# Designing a minibinder for phosphoglycerate mutase

A tyrosine, offering both an aromatic ring and a hydroxyl, projects from a helix of the target, a cyanobacterial 2,3-diphosphoglycerate-dependent phosphoglycerate mutase. An 86-residue minibinder lays its second helix against it and pairs its first strand with a target strand. Every structure and outcome here comes from computation, not experiment.

Target: MDVDLTSFGRLQASRAGVDLKKKGTKFDAVYVSHMRRARQTCEIALAESQALKSPDIPVQIDHRISEKSFGIFAGRNLNLLRLALGYEGFEEMLHSHNEAPPAGEKIAQVYARAARFYEDKVVPHLKRGETVLVVCHQYVLEPLALYSILVRSRIP

Starting binder: DEDEEEVKEFKKIVKKYANSSLGFFLAFLLFIFKAFLKIEKENKKKGGGPVELVIVFSSSDKEAIKDVEEFLKKYKKIHLKVIFIV

Structure prediction before any mutation:
């Protein structure tokens, strides 16, 4: 469900903007999920911080960091699954075969899109010594983190 | 040594909160942290300046948030910043 930020969420976004302004952070690039809460957070924080290096820097929506549900893990607590398999055992299972059950393929697909976003949009800026802002919410990041840790730590 | 000392310390936080609602996000943050350190080192080799990545993330797990914020504060020279919004 694509919902608005709560009143408390708006205050937190404003506080984040104040903190960025205090630090003097200036962004060369800004990426945000298309979800309403992420766009509202981004708008509030940028307005409060005045943290764009130039007014010409666009806020770019990228759908690859949007919320997705996934198969076998939908409705499941991945922490309970990690407990059952052990962190190291779960990592080795995916590393050893690089092919997962059908539900794991869904996670890998979602992660691949998010990883491509990171590789395509974020990494080039970082390699140029530039500063990037990424705004998203919890559910978009979960598949990305799982796939990234297991693949990147085992593949050069 | 495959992991930097900072990465080993962050892995302890990930393990501590593996069963929490933030466990998956903390695993993602570990990946970002590892990748960021690698990029920062490569940029220093080329004479480049520091890099900065700011992630704004929504969560209500106050205990895990506190531990992550304390970790990032301890390693101030690392320019990865995470801002938690409830």
């Amino acid at each position: 469900m694509d919902v608005d930020l709560t009143s408390f969420g708006r205050l937190q976004a404003s506080r984040a903007g104040v903190d960025l302004k205090k630090k003097g952070t200036k962004f060369d690039a800004v990426y945000v999920s298309h979800m309403r809460r992420a766009r509202q957070t981004c708008e509030i924080a940028l307005a409060e911080s005045q943290a764009l290096k130039s007014p010409d820097i666009p806020v770019q929506i990228d759908h690859r960091i949007s919320e997705k549900s996934f198969g076998i893990f939908a409705g499941r607590n991945l922490n309970l699954l990690r407990l059952a398999l052990g962190y190291e055992g779960f990592e080795e299972m995916l590393h050893s075969h690089n092919e997962a059950p059908p539900a794991g393929e869904k996670i890998a697909q979602v992660y691949a899109r998010a990883a491509r976003f990171y590789e395509d949009k974020v990494v080039p800026h970082l390699k140029r010594g530039e500063t990037v802002l990424v705004v998203c919410h919890q559910y978009v990041l979960e598949p990305l983190a799982l796939y990234s840790i297991l693949v990147r730590s085992r593949i050069p | 040594d495959e992991d930097e000392e900072e990465v080993k310390e962050f892995k302890k936080i990930v393990k501590k909160y593996a069963n929490s609602s933030l466990g998956f996000f903390l695993a993602f943050l570990l990946f970002i942290f590892k990748a960021f350190l690698k990029i920062e080192k490569e940029n220093k080799k080329k004479g480049g300046g520091p890099v900065e990545l700011v992630i704004v993330f929504s969560s209500s797990d106050k205990e895990a948030i506190k531990d992550v914020e304390e970790f990032l504060k301890k390693y101030k020279k690392i320019h990865l910043k995470v801002i938690f919004i409830v």

Each round edits the parent sequence, the best design so far.

## Round 1

Would you expect Val56Trp to help this binder engage the target? No, it should hinder engagement. Valine, on the binder's first strand, rests against target Val135 and forms backbone hydrogen bonds with Val134 and Cys136. The variant cannot be placed reliably, perhaps because tryptophan is too bulky for the paired strands.

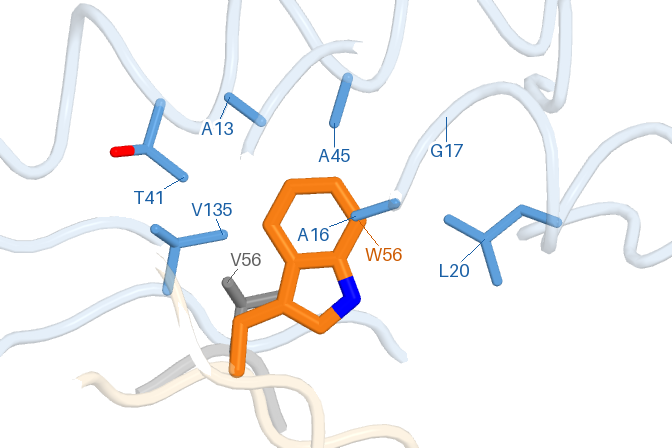
Val56Trp, overlaid on the parent's pose near target Ala16, Leu20 and Val135, with the old side chain gray, the new orange and target residues blue. Each close-up shows one of several predicted models, with close polar atoms joined by dashes; the text counts only contacts that most of the models share.

## Round 2

How does Ala35Ser stack up against the parent sequence? Far ahead in predicted binding. Alanine, on the second helix, only grazes target Tyr118, whereas serine packs against it and forms a hydrogen bond. Binder Leu53 also gains contact with target Val122. A small hydroxyl partner appears to suit the tyrosine, and the edit is kept.

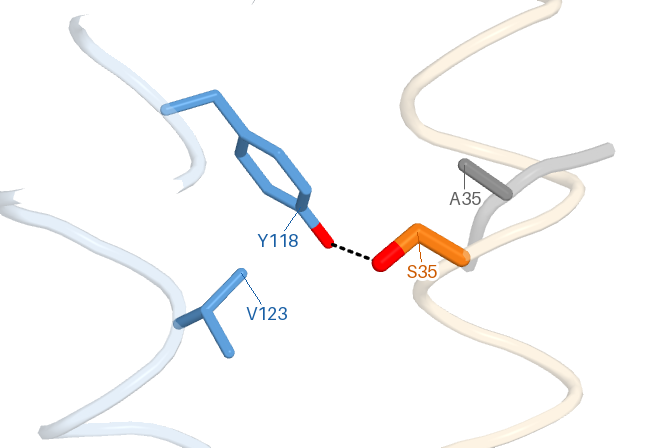
Ala35Ser beside target Tyr118 and Val123.

## Round 3

Does Glu52Asp damage binding? No, predicted binding is stable, and the parent stays. Both acidic residues touch target Thr131 and pair with the backbone of Val132, a strand interaction that probably depends little on side-chain length.

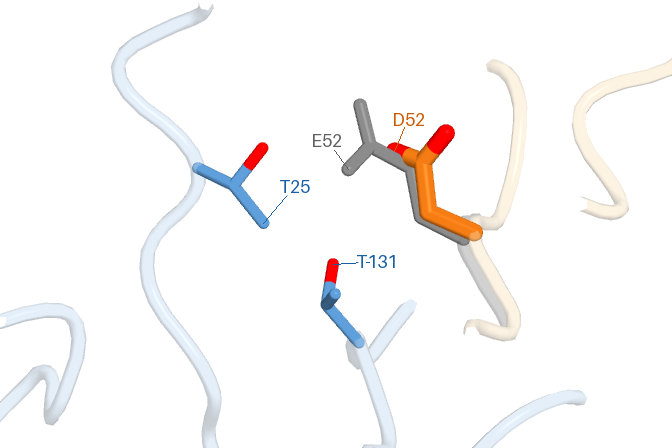
Glu52Asp near target Thr25 and Thr131.

## Round 4

Would you expect Phe28Trp to help? Yes, it should. In the current parent, this helix phenylalanine lies against target Ala114 and Tyr118. Tryptophan meets Ile65, Ala114 and Phe117 and hydrogen-bonds to the Ala114 backbone, while binder Val54 reaches target Leu20. The indole seems to fit better than the phenyl ring, though no single contact is clearly responsible. The edit carries forward.

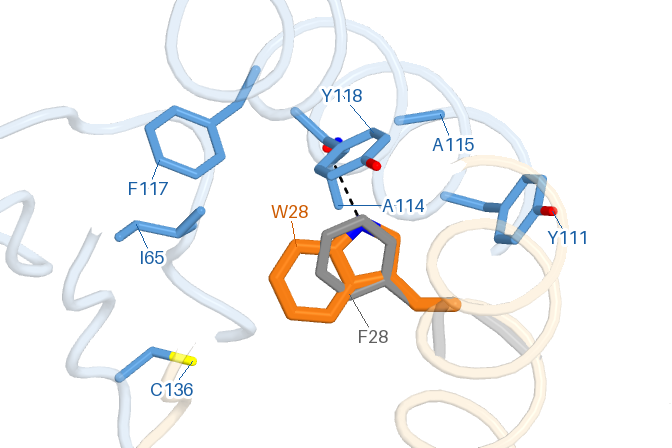
Phe28Trp among target Ile65, Ala114, Phe117 and Tyr118.

## Round 5

How does Ser21Pro compare with the parent sequence? Roughly level in modelled binding, so it is not kept. Either loop residue hydrogen-bonds to target Gln138 through its own backbone, which may explain the tolerance.

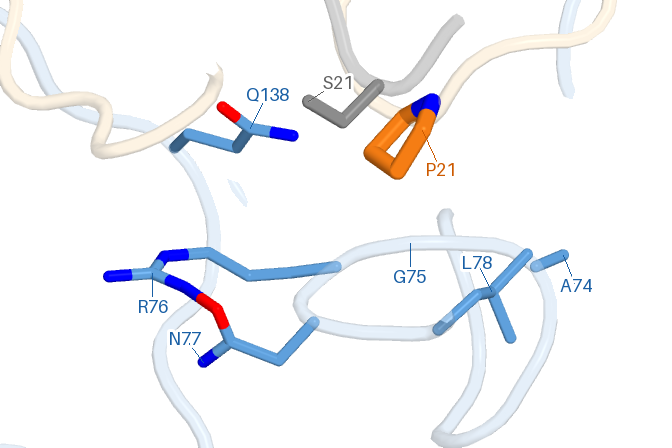
Ser21Pro near target Gly75, Asn77 and Gln138.

## Round 6

Does Trp28Leu + Asn43Lys + Val54Met damage binding? It does; predicted binding suffers. Leucine contacts target Tyr111, Ala114 and Ala115 but lacks tryptophan's hydrogen bond. Lysine, farther along the helix, loses asparagine's bond to the target Leu126 backbone. Methionine preserves valine's strand contacts. The lost bonds might contribute, but no edit can be singled out.

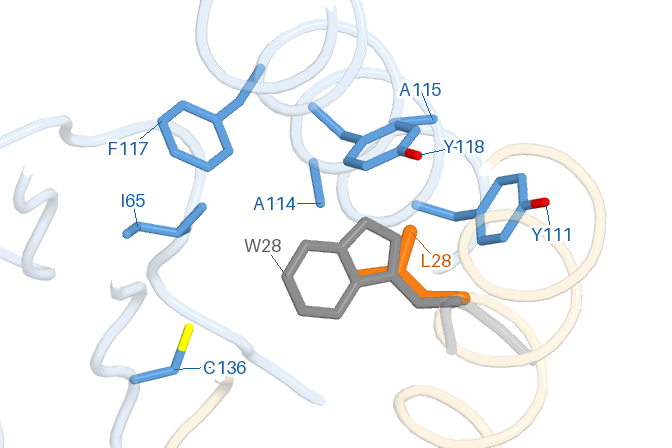
Trp28Leu among target Ile65, Tyr111, Ala114 and Phe117.

## Round 7

Would you expect Phe31His to help? No, modelled engagement seems unaffected. This helix phenylalanine leans on target Ala115, Tyr118 and Glu119. Histidine retains Tyr118 and hydrogen-bonds to Glu119, plausibly an even trade of packing for polar contact. Phenylalanine stays.

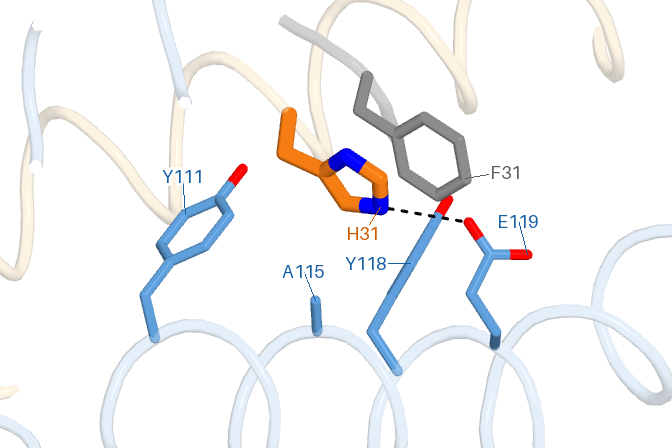
Phe31His beside target Ala115, Tyr118 and Glu119.

## Round 8

How does Phe24Gln + Phe31Val + Ile55Ala stack up? Far behind the parent in predicted binding, with no dependable placement. Beforehand, binder Phe24 on the helix and Ile55 on the strand only brush target Tyr111 and Val134 respectively, while binder Phe31 sits against Ala115, Tyr118 and Glu119. Removing so much hydrophobic bulk may undermine the interface or the binder's own fold.

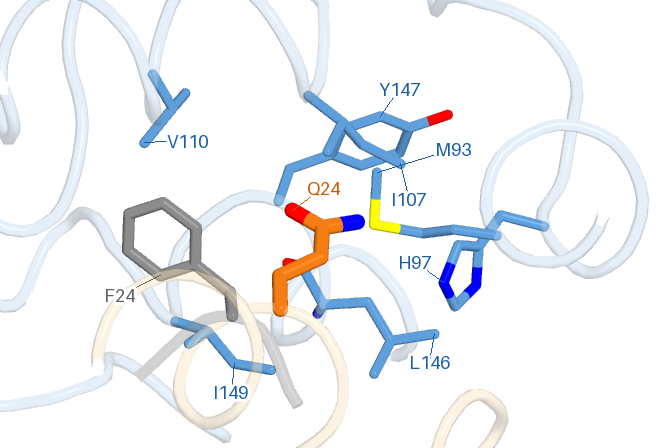
Phe24Gln with target Met93, His97, Ile107 and Val110.

## Round 9

Does Asn43Leu harm binding? No, computed binding holds steady, and the parent is retained. Leucine gives up the hydrogen bond to the target Leu126 backbone and merely skims that area, while binder Ser21 picks up target Ile72. The bond appears dispensable.

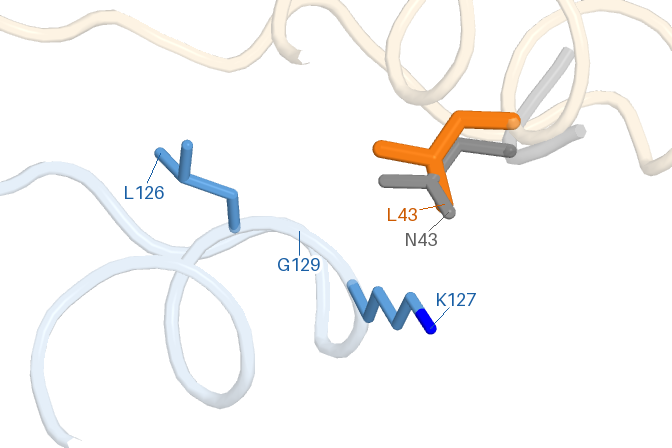
Asn43Leu near target Leu126, Lys127 and Gly129.

## Round 10

Would you expect Leu53Val to help? No, it should greatly hinder engagement. From the first strand, leucine reaches target Val122 and Val132; the shorter valine meets Leu126 instead. Leucine's reach probably fills the hydrophobic space between the target's helix and strand.

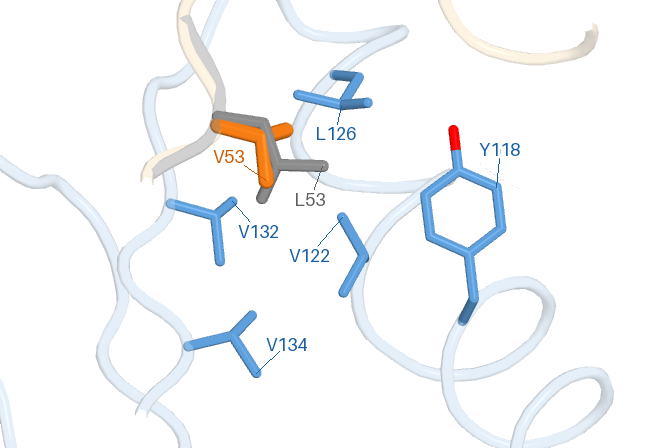
Leu53Val among target Val122, Leu126 and Val132.

## Round 11

Where does Val51Arg + Glu52Ile + Phe57Tyr stand against the parent? Roughly level in predicted binding. The loop arginine gains a hydrogen bond to the target Leu126 backbone as binder Asn43 loses its own. On the strand, isoleucine preserves glutamate's contacts and tyrosine adds target Phe70. The new contacts bring no clear net gain, so the parent stays.

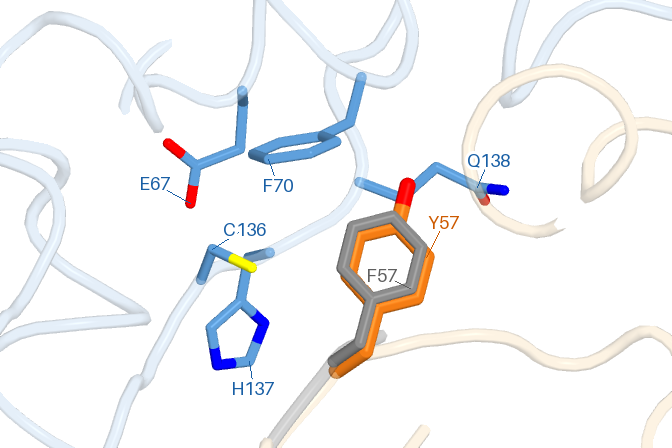
Phe57Tyr beside target Phe70, Cys136, His137 and Gln138.

## Round 12

Does Trp28Leu alone damage binding? No, it is predicted to be stable. Leucine touches target Tyr111 and Ala114, giving up Ile65, Phe117 and the hydrogen bond, so that bond looks optional. New contacts from binder Val14 and Phe24 to target Leu85 and Leu81 may compensate. Round 6's decline therefore likely involves its other edits or their combination. Tryptophan remains.

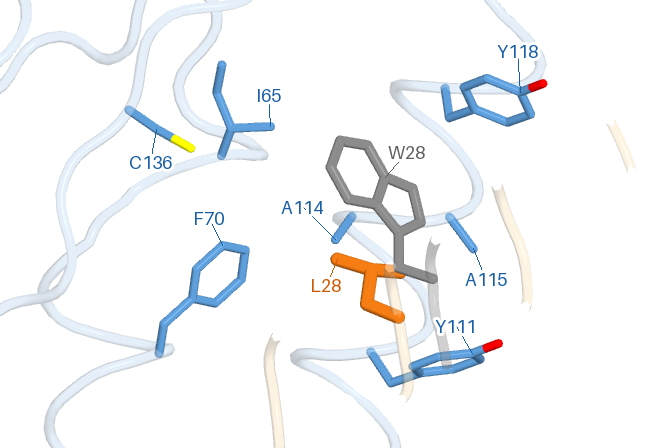
Trp28Leu near target Ile65, Tyr111 and Ala114.

## Round 13

Would you expect Leu22Ile + Ile32Glu + Ile39Val to help? No, these helix edits should badly hinder engagement, and no trustworthy pose emerges. In the parent, Leu22 grazes target Gln138, Ile32 rests on Tyr118, and Ile39 covers Val123, Leu126 and Lys127. Burying a charge or trimming hydrophobic contact could each be costly, but their effects are not separated.

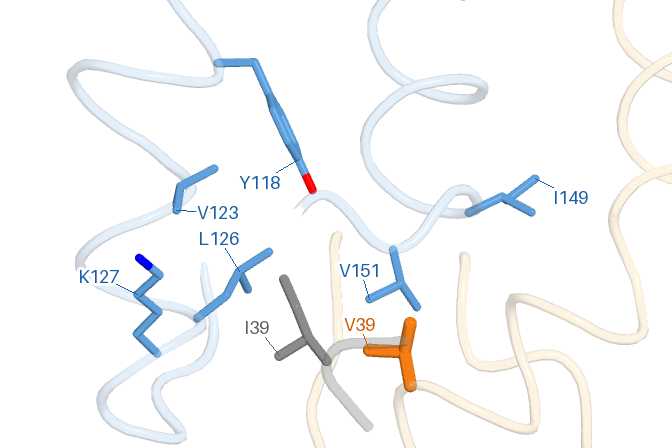
Ile39Val near target Val123, Leu126 and Lys127.

## Round 14

How does Ser21Leu measure up? About even with the parent in modelled binding, so serine stays. Leucine loses the backbone hydrogen bond to target Gln138 and only brushes it and Gly75, suggesting that this loop contact contributes little.

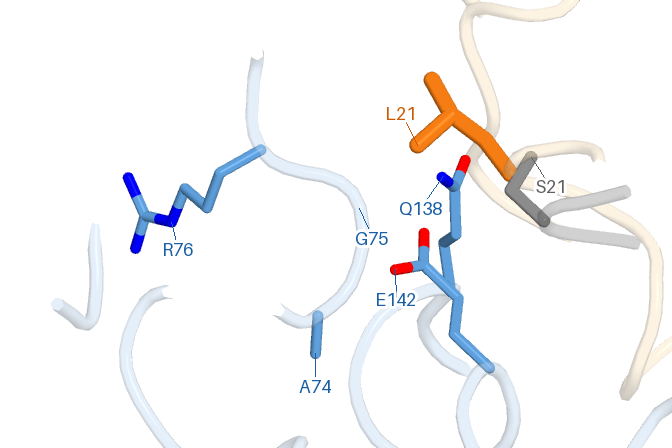
Ser21Leu near target Gly75 and Gln138.

## Round 15

Does Ile32Trp damage binding? It does; predicted binding suffers greatly. Tryptophan keeps isoleucine's contact with target Tyr118 and adds Phe117, Val134 and a backbone hydrogen bond to Tyr118. However, binder Trp28 loses its bond to target Ala114, and Val54 leaves Leu20. Both losses are tolerated in round 12, so the contacts do not explain the drop; crowding is one possibility.

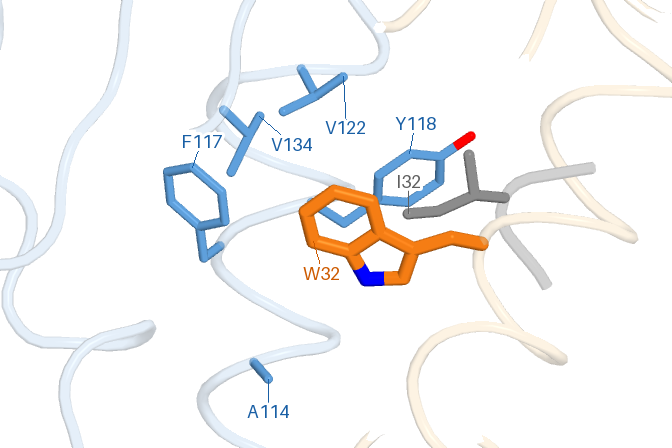
Ile32Trp among target Phe117, Tyr118 and Val134.

## Round 16

Would you expect Phe36Lys + Val51Gly + Val56Ile to help? Yes, it should. On the helix, lysine keeps phenylalanine's contact with target Leu126, while the loop glycine loosens contact with Leu126 and Gly129. Isoleucine maintains the strand pairing and adds target Leu133 to Val135. Binder Glu52 also gains a backbone bond with target Glu130. Fuller packing and longer pairing may explain the gain, but the edits share the credit and are all kept.

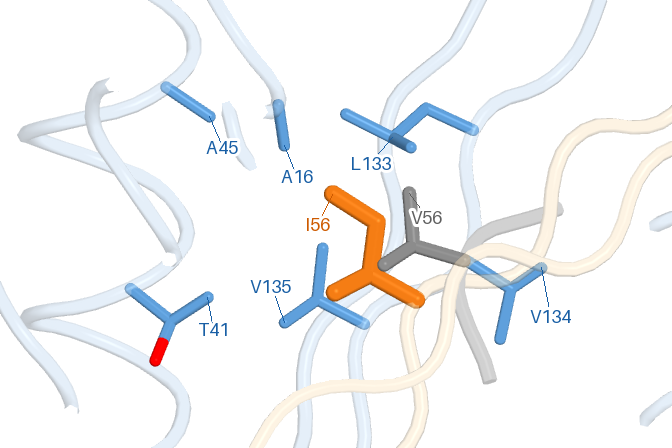
Val56Ile beside target Leu133, Val134 and Val135.

## What does this target want from a binder?

The best design carries Phe28Trp + Ala35Ser + Phe36Lys + Val51Gly + Val56Ile. Its interface is confidently modelled, and its predicted binding is far better than the starting binder's.

Final binder: DEDEEEVKEFKKIVKKYANSSLGFFLAWLLFIFKSKLKIEKENKKKGGGPGELVIIFSSSDKEAIKDVEEFLKKYKKIHLKVIFIV

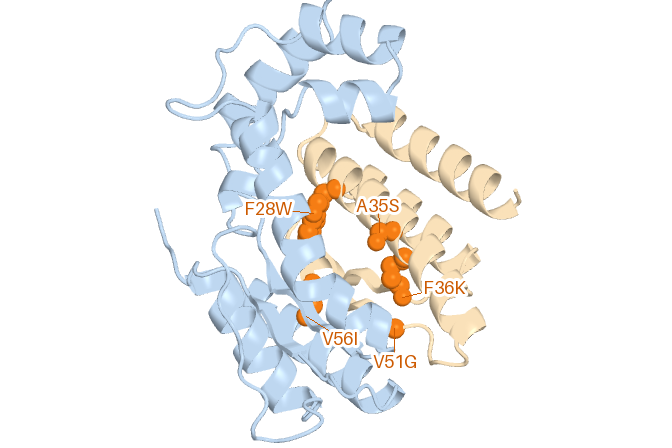
The final complex, with the target pale blue, the binder pale orange and side chains that differ from the start as orange spheres.

The predictions favor a helix fitted around target Tyr118. On the binder, that means a small hydrogen-bonding serine at 35, isoleucine at 32, phenylalanine or histidine at 31, and tryptophan at 28, where leucine does about as well. Binder Ile39 covers the patch around target Leu126.

They also favor a strand paired with the target backbone from Glu130 to Cys136, with leucine's reach at binder position 53 and a compact branched side chain at 56. Binder positions 21, 43 and 52 tolerate the single edits tried.

The predictions argue against tryptophan at 32 or 56 and against shortening Leu53 to valine. Less certainly, because the edits come in groups, they discourage a charge at 32 and stripping hydrophobic bulk from 24, 31 and 55 together.